User: The target is a bacterial macro domain-containing protein: MKNIIYLNGSAVHPKTSDNKVIVHICNDEGRWGGGFVLAISKRWSKPEKQYREWIRSGKGKLGEIQFVPVEKDIVVVNMIAQKSFVSFINPVAVRYEALKKCLQQVSDSIKGNEVSVHMPRIGCGIAGGKWENVEPIIIETLCSNNIQVYVYDYTV

The starting nanobody, numbered sequentially, is: QVQLVESGGGLVQPGGSLRLSCAASGFTFSDHIMTWVRQAPGKGPEWIAVIFPDGATDRTDSTKGRFTISRDNAKNTLYLQMTSLKPEDTALYYCAKGWPFSIKATYRGPGTQVTVSS

Computed backbone of the complex, before any changes:
Amino acid sequence: MKNIIYLNGSAVHPKTSDNKVIVHICNDEGRWGGGFVLAISKRWSKPEKQYREWIRSGKGKLGEIQFVPVEKDIVVVNMIAQKSFVSFINPVAVRYEALKKCLQQVSDSIKGNEVSVHMPRIGCGIAGGKWENVEPIIIETLCSNNIQVYVYDYTV
Amino acid sequence: QVQLVESGGGLVQPGGSLRLSCAASGFTFSDHIMTWVRQAPGKGPEWIAVIFPDGATDRTDSTKGRFTISRDNAKNTLYLQMTSLKPEDTALYYCAKGWPFSIKATYRGPGTQVTVSS
Repeated sequence: MKNIIYLNGSAVHPKTSDNKVIVHICNDEGRWGGGFVLAISKRWSKPEKQYREWIRSGKGKLGEIQFVPVEKDIVVVNMIAQKSFVSFINPVAVRYEALKKCLQQVSDSIKGNEVSVHMPRIGCGIAGGKWENVEPIIIETLCSNNIQVYVYDYTV
Repeated sequence: QVQLVESGGGLVQPGGSLRLSCAASGFTFSDHIMTWVRQAPGKGPEWIAVIFPDGATDRTDSTKGRFTISRDNAKNTLYLQMTSLKPEDTALYYCAKGWPFSIKATYRGPGTQVTVSS
């Protein structure tokens, strides 16, 4: 079982030399305008473009994932784990069961390979979730399958 | 137990086409990343193309526009459509379960020989 490694920096500039998966939470409404996704789009246009097409096609439901290769050794995974956006009637937009389904699919696709997973503190910023609820899901789905996870604190 | 069996190789003239197949068993094919890799005599392995569970693909630059990876999840089969073949494409072609750059990637088939010669 692996432990989560916490780093200072940005998950769009992963620090390892292996094959890398960058995961992040998307909403189910096709909105790509705040938080970590802006850092993604600044470096690669393909993840946003494919996410919008995915939602427009009537796909991209809670619990679903989309793989977007961006470099020979980097794939961005759009994970639908947020219902709409944070509002008065929806103060916590992240859906933890959907996040678990998303991360389990990532885990199943890469387990047994030399691939690491890189992320910000997903679900906690504009999605309204708490890391104390997210971290156990990461451990259960990824770390328990011997997948090394790196969490990046980009605000430092 | 994971089994991968390639077929469709052979002798072809330059400019020709071939379609390689990889029959998969012993795992949930539709959940997994699948890769085509080739190895020419005296050279190390070279990944060619990768396909993800959702159908997304990527490929190496040397075969861009000539080789197309695809999958049929209902038949547990991976494909490589090769066109405009060149003598430098001569190699043993094999499919692998997982990302191609892992040195410890242990799930591959025995391969099918592709020979491009006049």

All structures and binding effects here are computed rather than measured.

The first round is D54I+A56I. Binder D54 rests on target F67 and hydrogen-bonds to its backbone, while A56 grazes target F67 and P69. What happens?

Advisor: The pair scores below the start, which remains the current lead. No reliable binding pose emerges. Isoleucine cannot make the aspartate's side-chain hydrogen bond, but either mutation could be responsible.

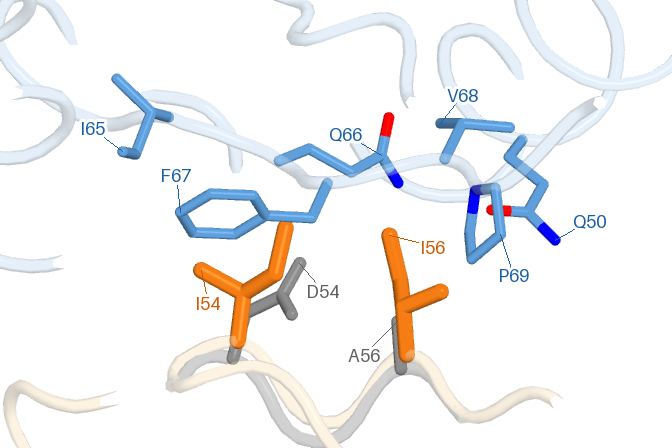
D54I+A56I overlaid on the starting pose near target F67 and P69, with old side chains gray, new ones orange and target residues blue. Dashes in these pictures mark polar contacts in a single prediction; only those that persist from model to model count as bonds in the text.

User: What about F52M+P53S? In CDR2, F52 lies against target F67, P69 and V75, and P53 against target F67.

Advisor: This is a large predicted loss, with no dependable pose. Giving up both an aromatic ring and a rigid proline may loosen the fit to this hydrophobic patch.

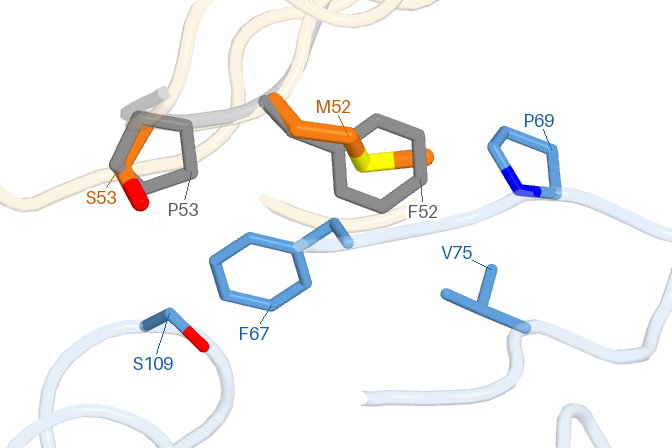
F52M+P53S overlaid on the starting pose beside target F67, P69 and V75.

User: And A56G+W99F? Binder A56 makes only light contact, but W99 in CDR3 covers target N19, V21, V75 and V115.

Advisor: The variant is predicted to bind much more weakly, and its placement is uncertain. A smaller ring may cover less surface, and glycine may make CDR2 too flexible.

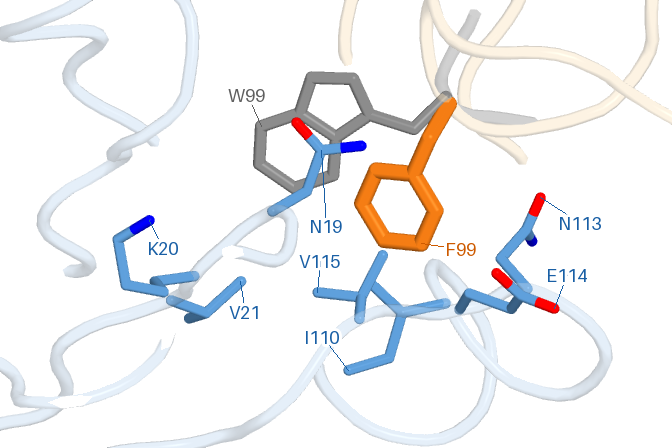
W99F overlaid on the starting pose among target N19, V21 and V115.

User: How does F52Y+F101I fare? Binder F52 sits on the hydrophobic patch, and F101 leans on target N19 and K72.

Advisor: It scores far below the current lead and has no convincing pose. Tyrosine may push a hydroxyl into nonpolar surroundings, while isoleucine lacks phenylalanine's flat face.

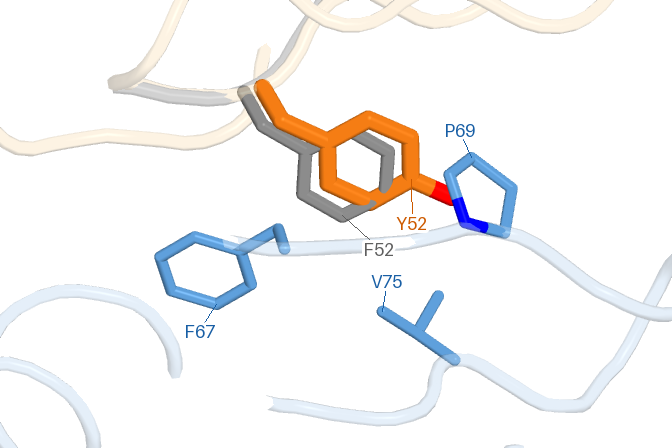
F52Y beside target F67, P69 and V75.

User: What does D31S do? In CDR1, D31 lies close to target D108, another negative charge.

Advisor: It brings a large predicted gain and becomes the current lead. S31 forms a backbone-to-backbone hydrogen bond with target S109, and binder H32 gains bonds to the backbone of target S109 and K111, though binder F101 slips off target N19. Removing the repulsion probably lets CDR1 settle against the helix.

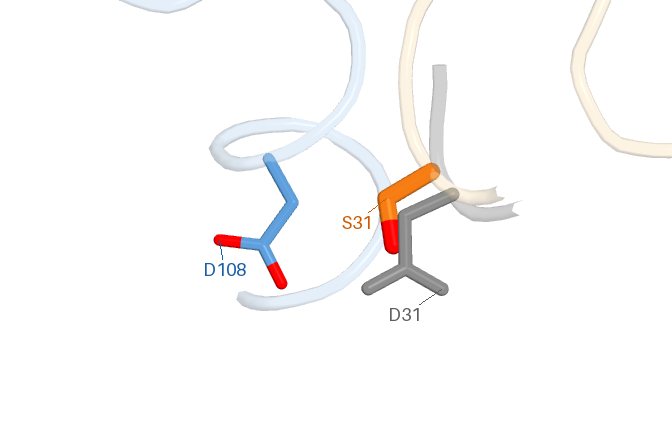
D31S next to target D108.

User: How about D54Y, replacing the aspartate bonded to the backbone of target F67?

Advisor: It is predicted to be very damaging. The tyrosine reaches target I65 and hydrogen-bonds to target Q105, but the F67 bond disappears, as do hydrogen bonds from binder H32. The new contacts apparently cannot repay those losses.

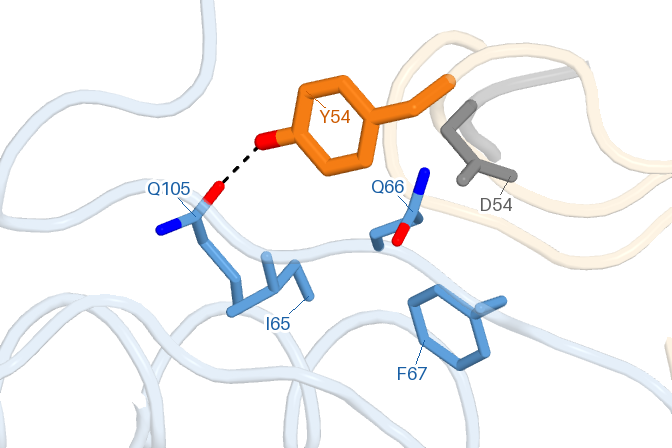
D54Y among target I65, F67 and Q105.

User: Next is P100V+I103G, in CDR3. P100 brushes target N19, and I103 has no lasting contact.

Advisor: The pair scores above the current lead and replaces it. Both new residues only skim the target. Elsewhere, binder D58 gains a salt bridge and R59 a backbone hydrogen bond, both to target K72, while binder H32 trades target S109 and K111 for D108. Local contacts do not explain the gain; a reshaped loop may let the nanobody reseat.

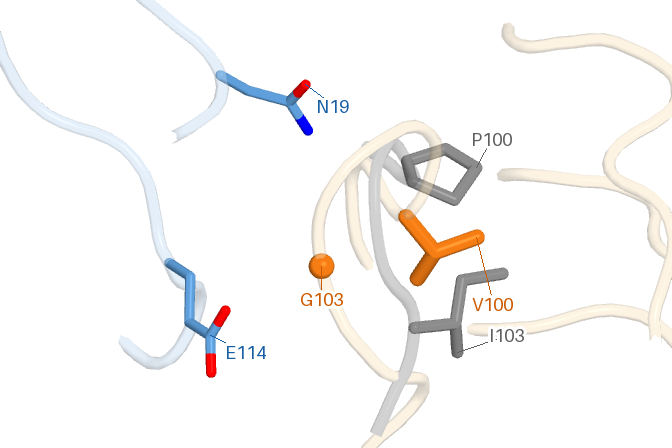
P100V+I103G near target N19 and E114.

User: What about H32S? Binder H32 now hydrogen-bonds to the backbone of target D108.

Advisor: It is predicted to be tolerated, with essentially no change, and the current lead keeps H32. Serine makes no persistent contact, so the histidine's bond seems dispensable here.

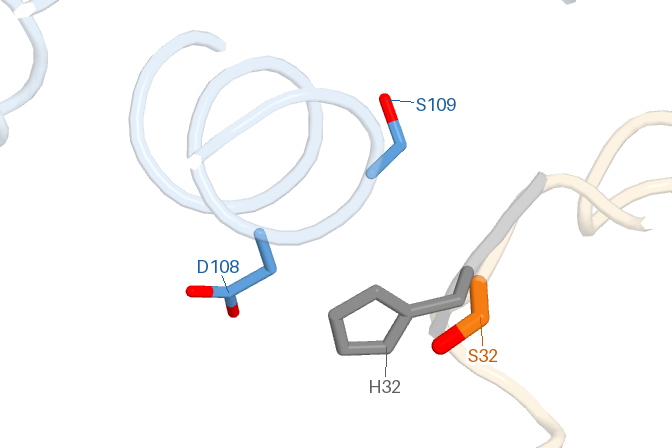
H32S near target D108 and S109.

User: And W99H+S102G? Binder W99 now contacts target N19, K20, D73, I74, V75 and V115, while S102 hydrogen-bonds to target N19.

Advisor: This variant is predicted to bind more tightly and becomes the current lead. H99 keeps its packing and backbone bond with target N19 and adds a hydrogen bond to the backbone of target K72. G102 loses steady contact, while binder H32 settles against target S109 and I110. A smaller, more polar ring may suit these polar target loops, but the glycine could contribute too.

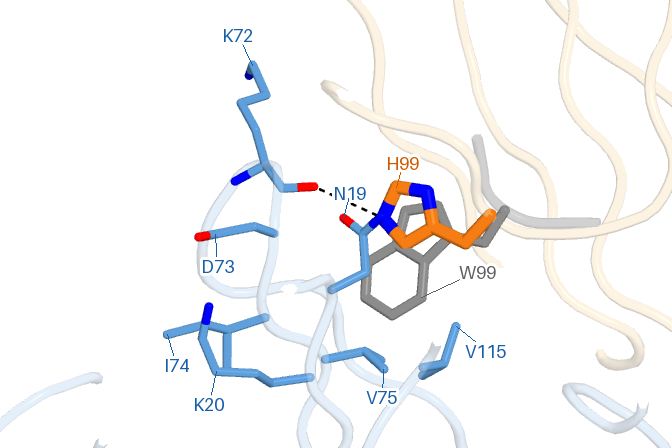
W99H among target N19, K72, D73 and V75.

User: What of H32N+F101Y? Binder H32 bonds to the backbone of target D108, S109 and K111. Binder F101 rests on target K72 and D73, with a backbone bond to target N19.

Advisor: It scores about level with the current lead, which stays. Y101 preserves the phenylalanine's contacts, whereas N32 only grazes the helix and binder I33 loses its bond to target S109. Keeping the ring at 101 may be enough, though opposing effects could cancel.

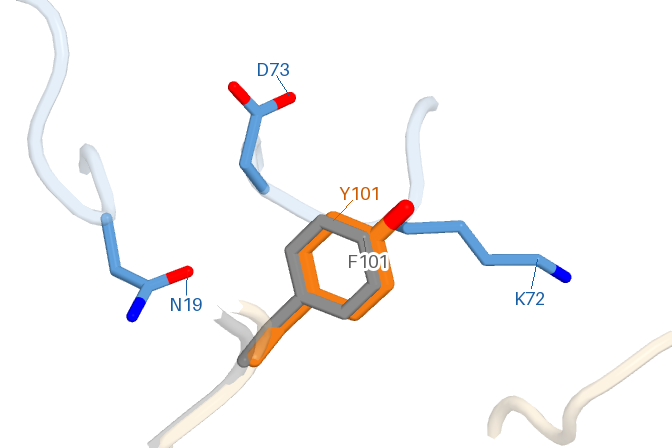
F101Y beside target N19, K72 and D73.

User: How does K97Y+Y107L do? In CDR3, K97 hydrogen-bonds to the backbone of target K111 and, through its own backbone, to target N113. Binder Y107 skims target G112.

Advisor: The predicted loss is large. Y97 keeps the K111 bond but not the N113 bond, and binder S31 and H32 lose bonds to target S109. A bulky ring might displace CDR1, although Y107L cannot be excluded.

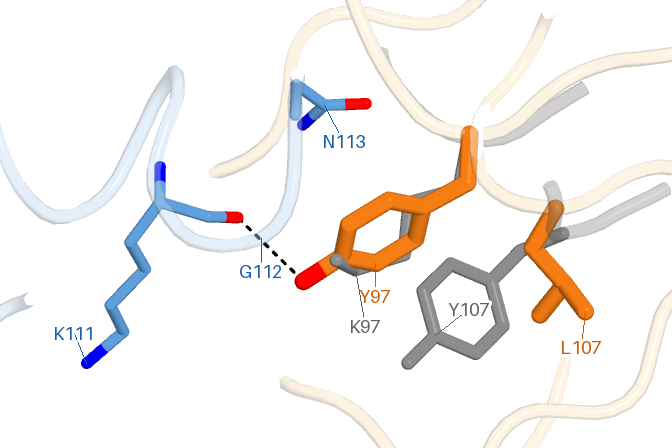
K97Y+Y107L near target K111, G112 and N113.

User: What about H32Y+D54N? Both old side chains bond to target backbone, H32 around S109 and D54 at F67.

Advisor: Predicted binding is much weaker, with no trustworthy pose. Tyrosine may crowd the helix, or neutral asparagine may be a poorer hydrogen-bond acceptor than aspartate.

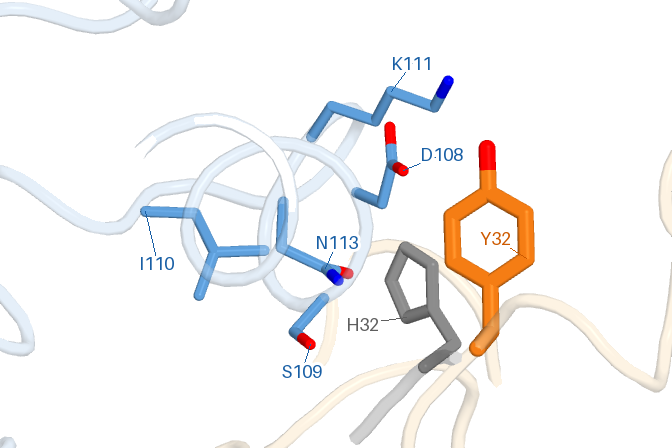
H32Y near target D108, S109 and K111.

User: And I33N? Binder I33 presses against target S109, and their backbones share a hydrogen bond.

Advisor: This mutation alone scores far below the current lead and leaves the pose unresolved. Asparagine has the same backbone groups, so the likely loss is nonpolar bulk that packs and positions CDR1.

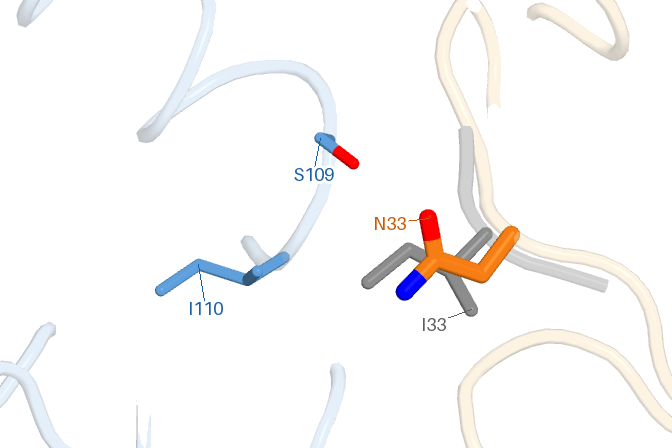
I33N beside target S109 and I110.

User: What happens with F101V, replacing the ring that lies on target K72 and D73?

Advisor: It is predicted to be highly damaging. Valine retains the backbone bond to target N19 and touches K72, but no longer D73, and binder H32 loses contacts with target S109 and I110. A short, branched side chain probably cannot span this surface.

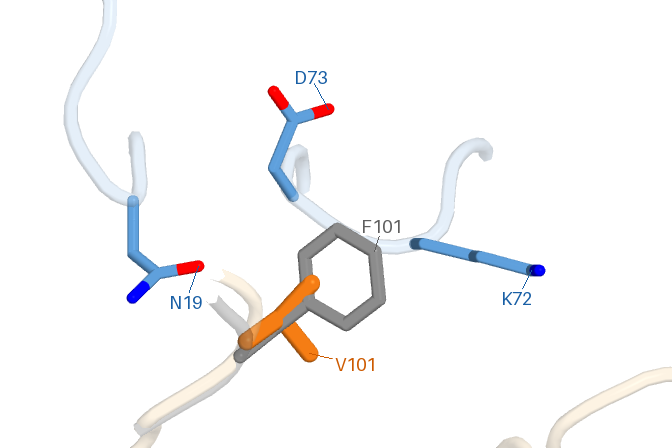
F101V beside target N19, K72 and D73.

User: How about D54N+Y107H? Binder D54 holds the backbone of target F67, while Y107 just reaches target G112.

Advisor: The result is a large predicted loss, without a reliable pose. D54N appears in this pair and in the one with H32Y, which casts suspicion on it, but neither round isolates it.

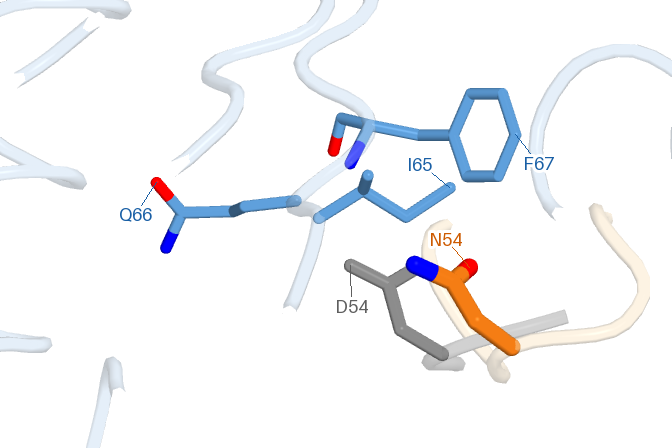
D54N near target I65, Q66 and F67.

User: What does H32L+F101R do? Binder H32 engages target D108 through K111, and F101 covers target K72 and D73.

Advisor: It falls far below the current lead in the predictions. Both new residues make only glancing contact, and binder S31, I33 and P53 lose interactions with target S109. Arginine may be repelled by target K72, and leucine's side chain cannot hydrogen-bond, though the tolerated mutations at 32 point more toward F101R.

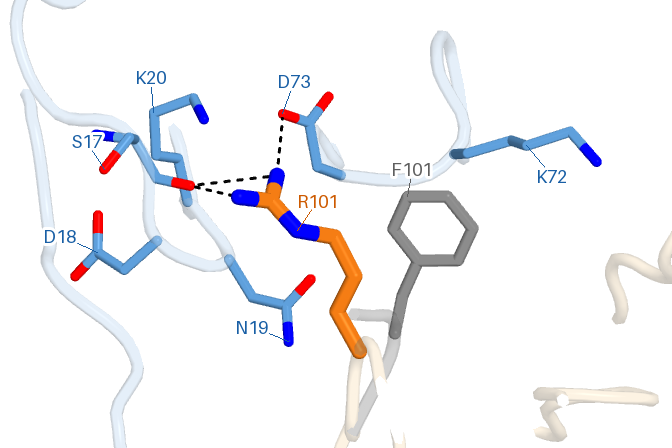
F101R among target N19, K20, K72 and D73.

User: And F52W, at the ring nestled against target F67, P69 and V75?

Advisor: It is predicted to bind far more weakly, and no clear pose emerges. Tryptophan is probably too large. Together with the methionine and tyrosine variants, this suggests that the patch selects for shape as well as hydrophobicity.

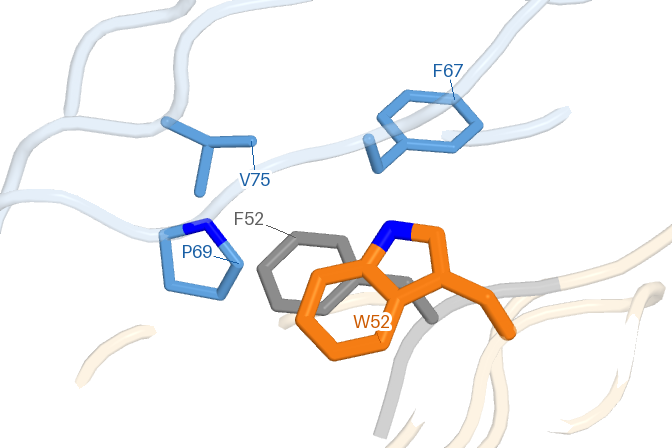
F52W beside target F67, P69 and V75.

User: What about D54E+A56D? Binder D54 bonds to target F67, and A56 now sits against target F67 and P69.

Advisor: The pair gives a large predicted loss and cannot be placed reliably. Glutamate may overshoot the backbone bond, while aspartate at 56 would put a charge against nonpolar surface.

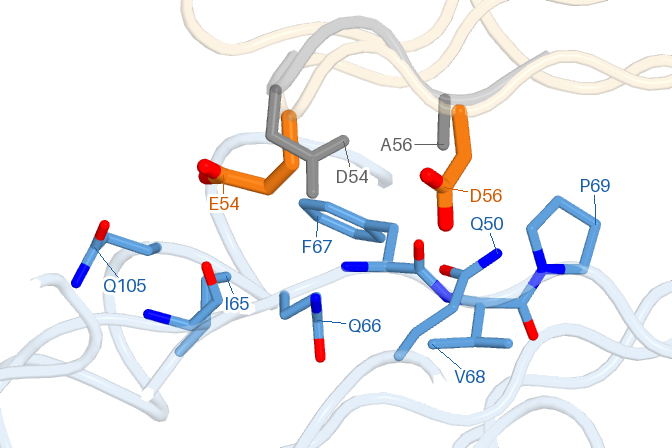
D54E+A56D overlaid on the current lead's pose near target F67 and P69.

User: Which design ranks highest overall?

Advisor: The one carrying D31S+W99H+P100V+S102G+I103G, which scores far above the start and has a confidently predicted interface: QVQLVESGGGLVQPGGSLRLSCAASGFTFSSHIMTWVRQAPGKGPEWIAVIFPDGATDRTDSTKGRFTISRDNAKNTLYLQMTSLKPEDTALYYCAKGHVFGGKATYRGPGTQVTVSS

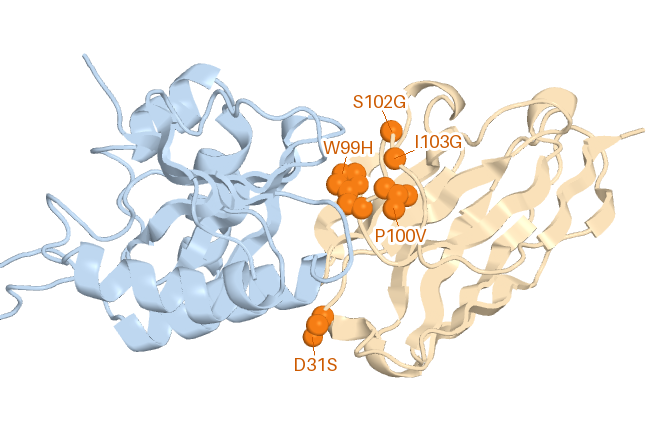
The whole final complex, with the target pale blue, the binder pale orange and side chains that differ from the start as orange spheres.

User: What does this target want from a binder?

Advisor: In CDR1, the predictions favor a small neutral residue at 31, near target D108, and nonpolar I33, both bonded through their backbones to target S109. Binder position 32 accepts serine or asparagine in the settings tried.

In CDR2, they favor phenylalanine at 52 on target F67, P69 and V75, and aspartate at 54 for the backbone of target F67. Compact P53 and A56 fill out that contact, while binder D58 and framework D61 form salt bridges with target K72.

In CDR3, they favor phenylalanine or tyrosine at 101 over target K72 and D73, with binder K97 kept beside target K111. Binder H99 with G102, and V100 with G103, are supported only as pairs.

The predictions argue against a negative charge at binder position 31, a polar replacement at 33, a larger ring at 52, replacing the aspartate at 54, and losing the aromatic ring at 101.